Researcher: The target is a histidine phosphatase family protein from Calditrichota, and the binder is a small designed protein.
Target sequence: MKTLYIMRHGKSSWEAGAQNDFDRPLNTRGKRDVLRMAKALHDRNARPDIIITSPAVRALTTARLLCASVQFPMCHIKTLDILYMAPAHTLLSLINSYNDHWNEVIQVGHNPGLTQLVNYFLNDRLDNLPTAAVMALRANVDSWQAFTSGTVHEVFYLYPKGLPEL
Starting binder, the first parent sequence: SLFEKIIKEALAYAEKNPDADEATSRKFMIDLLNKYGISKEEREAHPEKYNGLIVILEEILLN

Here is the predicted structure of the unmutated complex.
């Protein structure tokens, strides 16, 4: 059984002194929202084997906050340059190449590619994946190669405004 | 939980003090930890217990 958590990075800001898009940090609300999502994921029994993330500062910080939470003490972070602003077809090819020893993966990235990826799997499910939101997808398969729109179903959809305050 | 209270206070401070310099923010972090009984000696004796909290506080207050 394979479970993929598609997560958009937390809310970011230009006003924290970033000189380019890659270096834009999370703002304080973004950090708060990511920590709230970490608890919500754990309460839903998320136990990721790995977090795969874009190397952009806002995405990597999202992954680091998830892993620093006591909810995910055994997770690892892997950055993949190809995830930075990746289109949906690239994301799908990557997912189908994931190591079959991984049963649960959190993938942290960017719109519009993440929204398009969710809509590929779930047939136009979303207008927009909000910052820090998580779409949890599952397939009863033994290989990520078989993780397709024909095998995948939605497990849950979480976003900060739908959660209680921290 | 104790860690949730500490994190909540750090977030509130960062929101109220967006222009605090590193020295001021680091002093706040140390004072906050001491307020909840998490001394330097305690953290050094049990790094596995506190390392996640320290990473989170540094991200909130220093970045």
């Amino acid at each position: 059984m394979k479970t993929l958590y598609i997560m958009r990075h937390g809310k970011s800001s230009w006003e924290a002194g970033a000189q380019n898009d890659f270096d834009r940090p999370l703002n304080t609300r973004g950090k708060r929202d990511v920590l709230r999502m970490a608890k919500a994921l754990h309460d839903r029994n998320a136990r990721p084997d790995i977090i795969i993330t874009s190397p952009a500062v806002r995405a990597l910080t999202t992954a680091r906050l998830l892993c620093a939470s006591v909810q995910f003490p055994m997770c690892h972070i892997k950055t993949l340059d190809i995830l930075y602003m990746a289109p949906a077809h690239t994301l799908l090819s990557l997912i189908n190449s994931y190591n079959d020893h991984w049963n649960e993966v959190i993938q942290v990235g960017h719109n519009p590619g993440l929204t398009q990826l969710v809509n590929y799997f779930l047939n136009d499910r979303l207008d927009n994946l909000p910052t820090a939101a998580v779409m949890a997808l599952r397939a009863n398969v033994d290989s990520w190669q078989a993780f397709t729109s024909g095998t995948v179903h939605e497990v849950f959809y979480l976003y900060p405004k739908g959660l209680p305050e921290l | 939980s104790l860690f949730e209270k500490i994190i909540k206070e750090a977030l509130a401070y960062a929101e109220k003090n967006p222009d605090a310099d590193e020295a001021t923010s680091r002093k706040f972090m140390i004072d906050l930890l001491n307020k909840y009984g998490i001394s330097k000696e305690e953290r050094e004796a049990h790094p596995e217990k506190y390392n996640g909290l320290i990473v989170i506080l540094e991200e909130i207050l220093l970045n």
Nothing here has been measured in a lab: the structures are computed, and each effect is called from how a structure prediction model scores the interface. The first step is I60K, on the binder's helix 4. What does this swap do?

Modeller: I60K is much less likely to bind, by the model. In the parent sequence, the binder's I60 only grazes the target's K31 and L35. With K60 in its place, the model no longer settles on a way for the two proteins to sit together. A likely reason is charge: the swap trades a greasy side chain for a positive one, close to a target lysine. The parent sequence stays as it is.

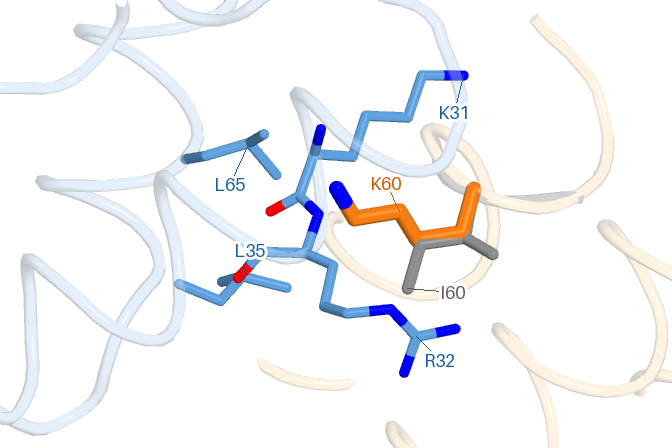
I60K laid onto the earlier design's pose, with the old side chain in gray, the new one in orange and the target's K31, R32, L35 and L65 in blue. Here and below, any dashes link polar atoms that lie close in one sampled model; the description keeps to bonds found in a majority of the models.

Researcher: Next come two swaps together on helix 1, K8R/L11Y. One keeps a positive charge, and the other turns a leucine into a larger, aromatic tyrosine. How does the pair fare?

Modeller: The pair is computed to be strongly unfavorable, so neither swap is kept. Before the change, the binder's L11 rests against the target's R32, while K8 makes slight contact with L166. Afterwards the model finds no pose it trusts, so there are no new contacts to read. Tyrosine's extra bulk at 11 may be the trouble, but this step alone can't separate it from K8R.

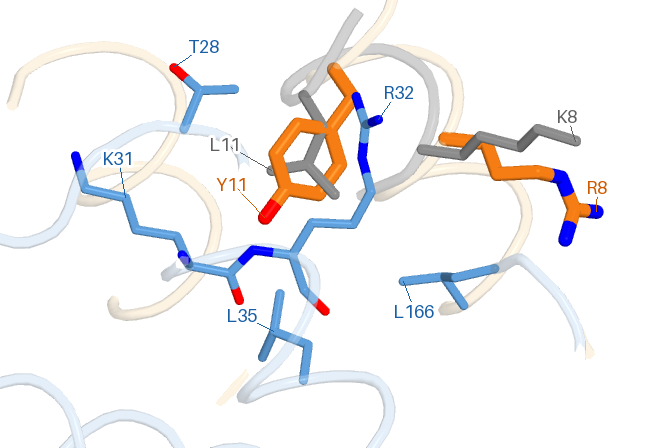
K8R/L11Y, shown with the target's T28, K31, R32, L35 and L166.

Researcher: Then take K8R by itself, on the same parent sequence.

Modeller: K8R alone is predicted to leave binding about where it was. R8 does gain something on paper: its side chain hydrogen-bonds to the backbone of the target's L166 and lies against that residue, where K8 hardly reached it. The extra contact brings no clear predicted benefit. The result also sheds light on the previous step, since the heavy loss appears only when L11Y is present. K8 stays in the parent sequence.

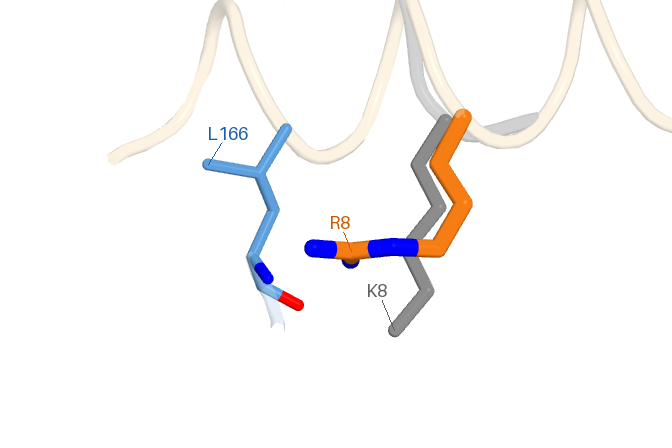
K8R beside the target's L166.

Researcher: On helix 4, V55F replaces a small greasy side chain with a large aromatic one. What is its effect?

Modeller: V55F is predicted to boost binding, and it is carried forward. V55 sits against the target's A68. F55 instead covers R64 and L65, so the contact moves to bigger neighbors. The likely gain is size: a broad, greasy ring can bury more surface against those two side chains than valine can against an alanine. The parent sequence now has F55.

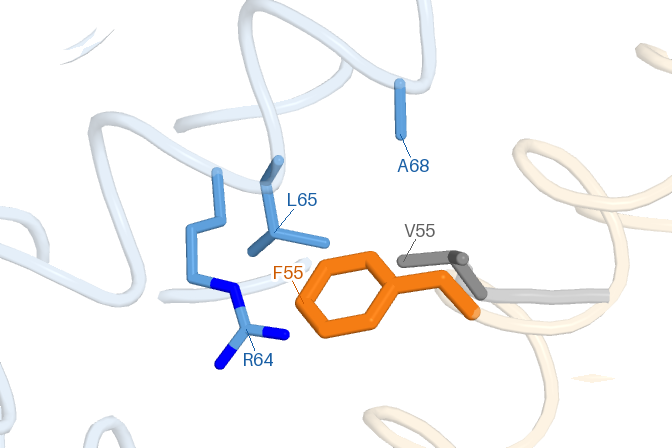
V55F, with the target's R64, L65 and A68.

Researcher: Still on helix 4, E59K reverses a charge. Does the new parent sequence tolerate it?

Modeller: No, E59K is computed to be highly unfavorable. E59 does a lot in the parent sequence. Its side chain forms a salt bridge with the target's K31 and lies against K31, T61 and L65, while its backbone also hydrogen-bonds to K31. With K59, the model has no pose it can stand behind. The plainest inference is that a positive side chain now faces a positive one, where there used to be an attraction. E59 stays.

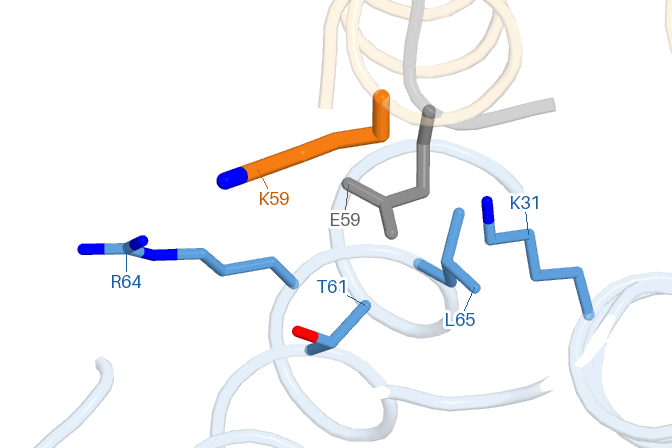
E59K, with the target's K31, T61, R64 and L65.

Researcher: The next step pairs L11M on helix 1 with N63V, at the binder's last residue. What happens?

Modeller: L11M/N63V is much less likely to bind, by the model, and is dropped. M11 looks sound enough: it still covers the target's R32 and adds K31. At the other end, the backbone of N63 hydrogen-bonds to K31 in the parent sequence, and with V63 that bond is gone, leaving a glancing touch. The lost bond may matter, but the swaps are never tried apart, so the blame can't be assigned.

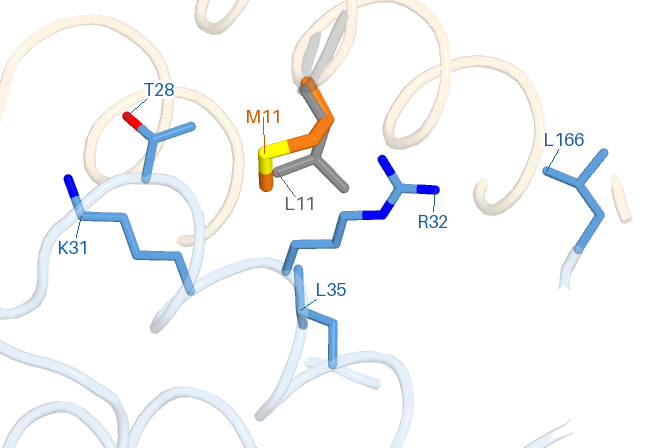
The L11M half of L11M/N63V, with the target's T28, K31, R32, L35 and L166.

Researcher: E15A on helix 1 trims a charged side chain down to a methyl group. How does that go?

Modeller: E15A is predicted to diminish binding severely. In the parent sequence, E15 forms a salt bridge with the target's R32 and rests against T28. A15 keeps no lasting contact with the target at all. Alanine is too short and has no charge to offer an arginine, which probably accounts for the drop. The parent sequence keeps E15.

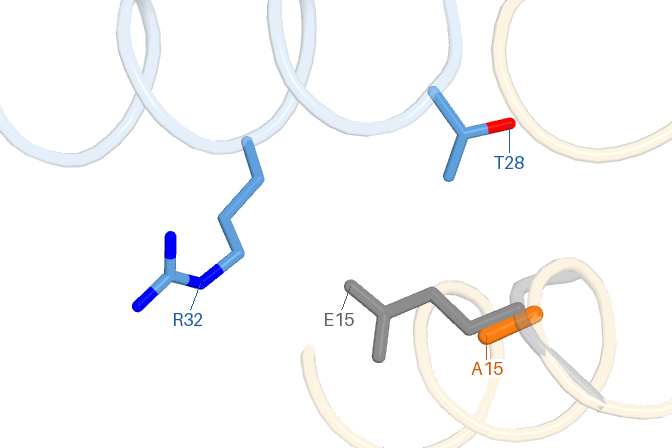
E15A, with the target's T28 and R32.

Researcher: Back at position 59, E59D keeps the negative charge on a shorter side chain. Is that enough?

Modeller: It isn't: E59D is computed to be very unfavorable. The salt bridge to the target's K31 and the cover over T61 and L65 belong to E59, and with D59 the model can't place the binder with any confidence. Since the charge is unchanged, the shorter reach is the likely problem. The swap is not carried forward.

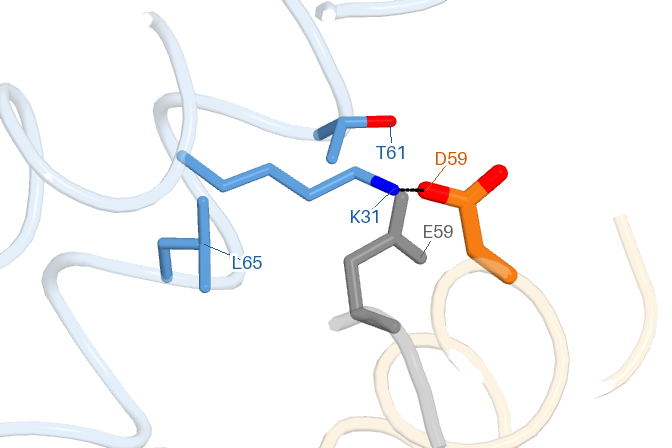
E59D, with the target's K31, T61 and L65.

Researcher: And E59S, which is small, polar and uncharged?

Modeller: E59S is less likely to bind, by the model, though the drop is milder than with K59 or D59. The backbone at 59 still hydrogen-bonds to the target's K31, but the salt bridge and the side-chain contacts with K31, T61 and L65 disappear. Away from the swap, the binder's E4 also loses its salt bridge with the target's K39. Losing the glutamate's charge and length fits the decline. Why serine should fare better than aspartate, the contacts don't say. E59 remains.

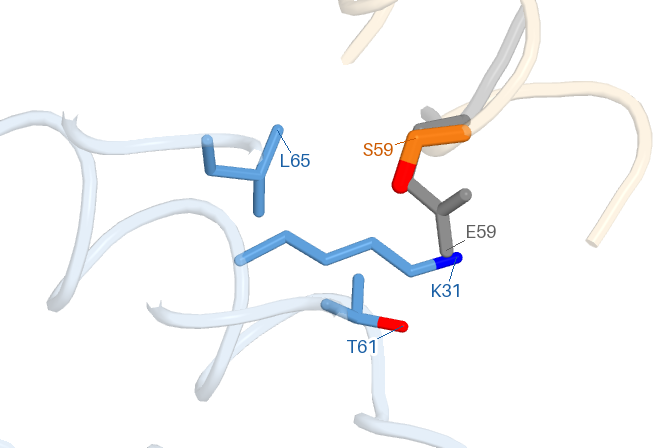
E59S, with the target's K31, T61 and L65.

Researcher: F55Y revisits the new phenylalanine and adds a hydroxyl to the ring. What does the model make of it?

Modeller: F55Y is about as likely to bind as the parent sequence, by the model. Y55 still lies against the target's R64 but gives up L65. Both side chains are large and aromatic, which may be why so little changes. With no gain to show, the swap is left out and F55 stays.

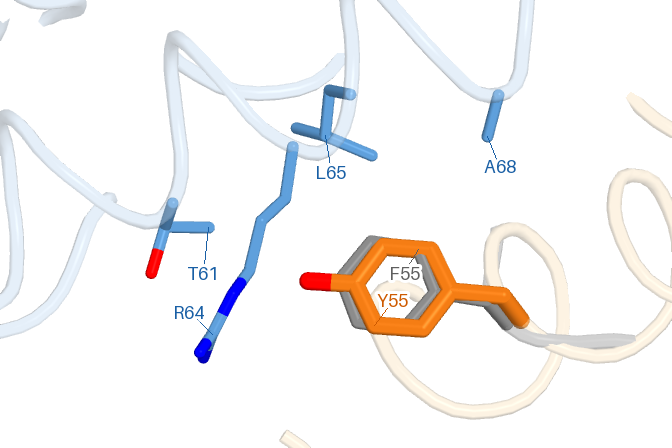
F55Y, with the target's T61, R64, L65 and A68.

Researcher: E15L puts a greasy side chain of useful size where E15A had almost none. Does size make up for the missing charge?

Modeller: Apparently not, as E15L is predicted to diminish binding by a wide margin. L15 keeps the contact with the target's T28, but the salt bridge with R32 is lost and the whole binder shifts in its predicted position. Together with E15A, this suggests that the negative charge opposite R32 is what counts here. E15 stays in the parent sequence.

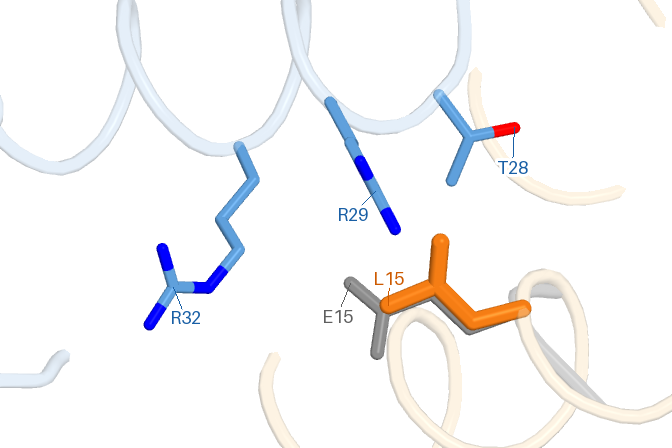
E15L, with the target's T28, R29 and R32.

Researcher: Also on helix 1, A12D adds a negative charge. What does it bring?

Modeller: A12D is computed to be favorable, and it joins the parent sequence. A12 has no steady contact with the target, whereas D12 forms a salt bridge with R32, the same arginine that E15 holds. An acid beside a positive side chain is a natural match, and here it puts an idle position to use. The parent sequence now carries F55 and D12.

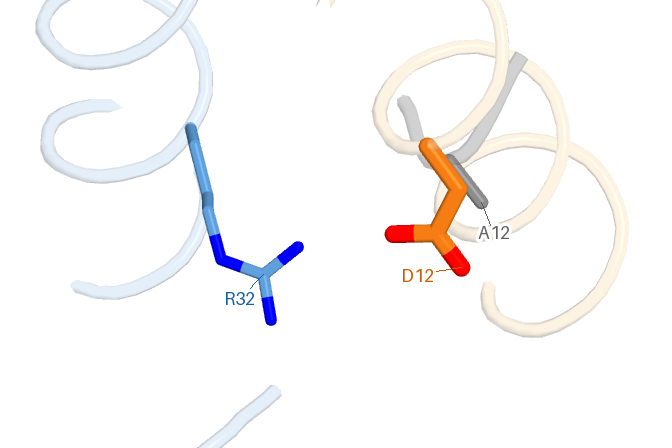
A12D, with the target's R32.

Researcher: The next pair is L2M on helix 1 and E22K on helix 2. How do they do?

Modeller: L2M/E22K is more likely to bind, by the model, and both swaps are carried forward. The contacts offer no explanation: neither position has a steady contact with the target, before or after. The benefit could come from either swap or from both, and nothing here tells them apart. The parent sequence now has M2, D12, K22 and F55.

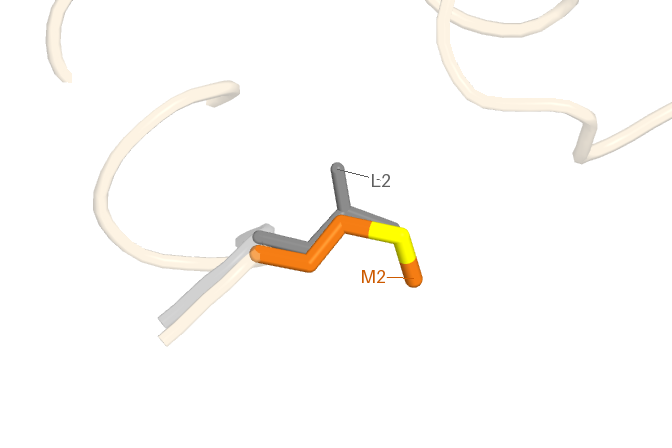
The L2M half of L2M/E22K, where no target residue is close enough to draw.

Researcher: Now F3R on helix 1 with K40Q on helix 3. Is there an effect?

Modeller: There is hardly any, since F3R/K40Q is predicted to keep binding at about the same level. F3 has no steady contact with the target, while the side chain of R3 hydrogen-bonds to the backbone of A68. Position 40 stays clear of the target throughout. The new bond doesn't show up as a gain, and any effect of one swap could be masked by the other. The pair is not kept.

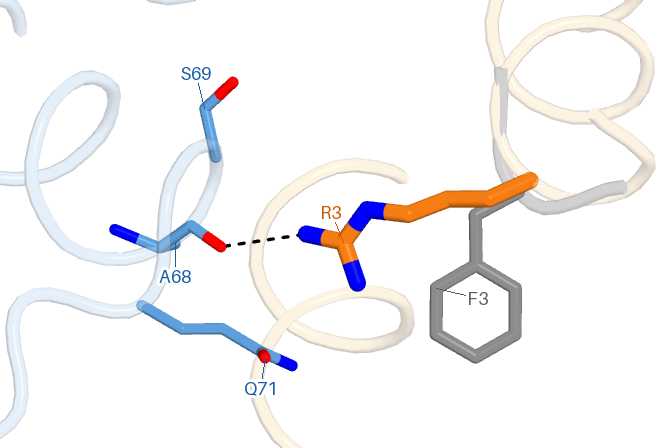
The F3R half of F3R/K40Q, with the target's A68, S69 and Q71.

Researcher: E59G takes the side chain at 59 away altogether. What then?

Modeller: E59G is computed to be deeply unfavorable. G59 only brushes K31, T61, R64 and L65, and the binder moves to a different predicted position. Some contacts appear there: E15 against T28, F55 against I77, and a salt bridge from the binder's E58 to the target's R64. Others vanish, namely E4's salt bridge with K39, K8's contact with L166 and I56's with L35. The new contacts don't seem to make up for the missing glutamate side chain. E59 stays.

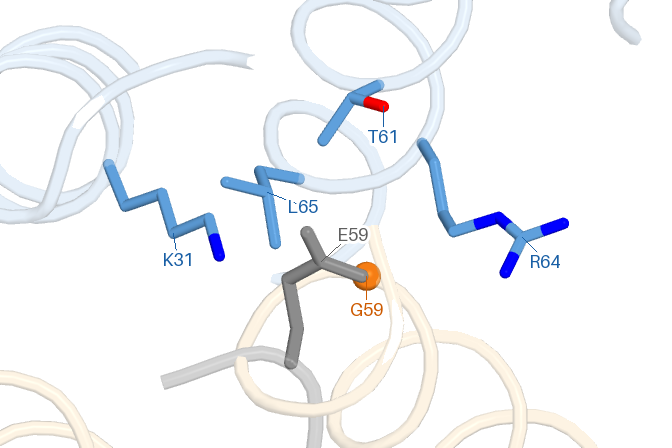
E59G, with the target's K31, T61, R64 and L65.

Researcher: F3R returns with a different partner, K16A, also on helix 1. Does the outcome differ?

Modeller: It doesn't, as F3R/K16A is also predicted to make little difference to binding. R3 again hydrogen-bonds through its side chain to the backbone of A68. Position 16 has no steady contact either way, and K8 loses its contact with L166. That loss may offset the new bond, though the contacts can't settle it. The parent sequence is unchanged.

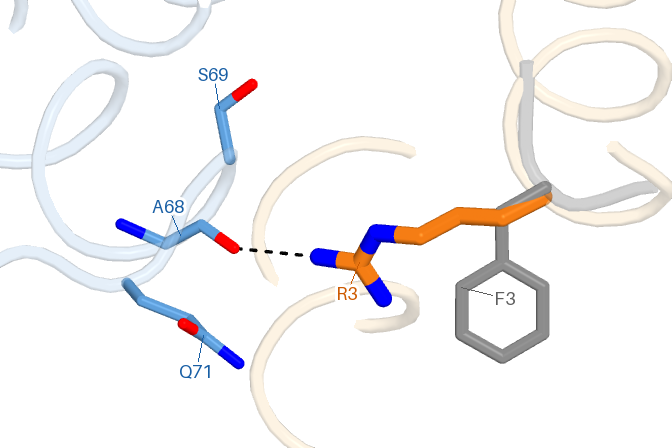
The F3R half of F3R/K16A, with the target's A68, S69 and Q71.

Researcher: Which design does the model favor overall?

Modeller: It is the parent sequence as it now stands, with L2M, A12D, E22K and V55F. It is predicted to bind far better than the starting design, though whether it really binds is unknown.
Final binder: SMFEKIIKEALDYAEKNPDADKATSRKFMIDLLNKYGISKEEREAHPEKYNGLIFILEEILLN

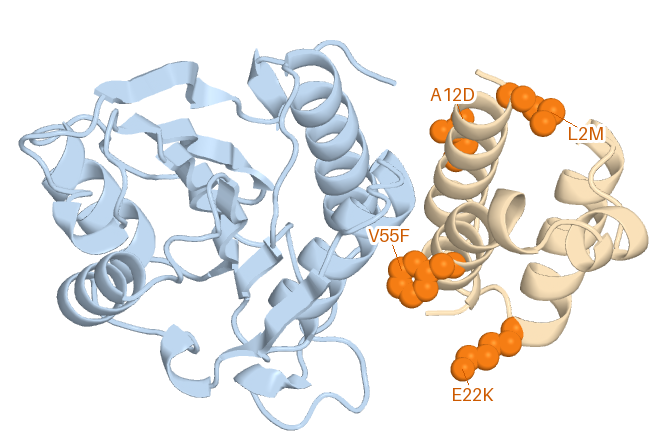
The whole final complex, with the target in pale blue, the binder in pale orange and the side chains that differ from the start as orange spheres.

Researcher: So what does this target want from a binder?

Modeller: The predictions favor two binder helices, 1 and 4, that answer a positively charged surface with acids and cover the greasy patches beside it.

Position 59 has the clearest demand. It wants glutamate, with both its charge and its length, against K31, T61 and L65. Lysine, aspartate, serine and glycine all lose there, serine the least. Position 15 also wants glutamate, facing R32, because alanine and leucine both fail badly. Aspartate at 12 adds a second partner for R32, and E4 pairs with K39 in the final design, though position 4 is never varied.

Position 55 wants a large aromatic side chain over R64 and L65. Phenylalanine is predicted to beat valine, and tyrosine does about as well. I56 covers L35, A68 and S69 but is untested. Leucine at 11 suits R32. Tyrosine there looks harmful, while methionine is unresolved because it was only tried along with N63V.

What the predictions advise against is a positive charge at 59 or 60, near K31, and any shortening of the acids at 59 and 15. They also warn against counting contacts: R8 and R3 both gain hydrogen bonds without a predicted benefit, while L2M/E22K helps without touching the target.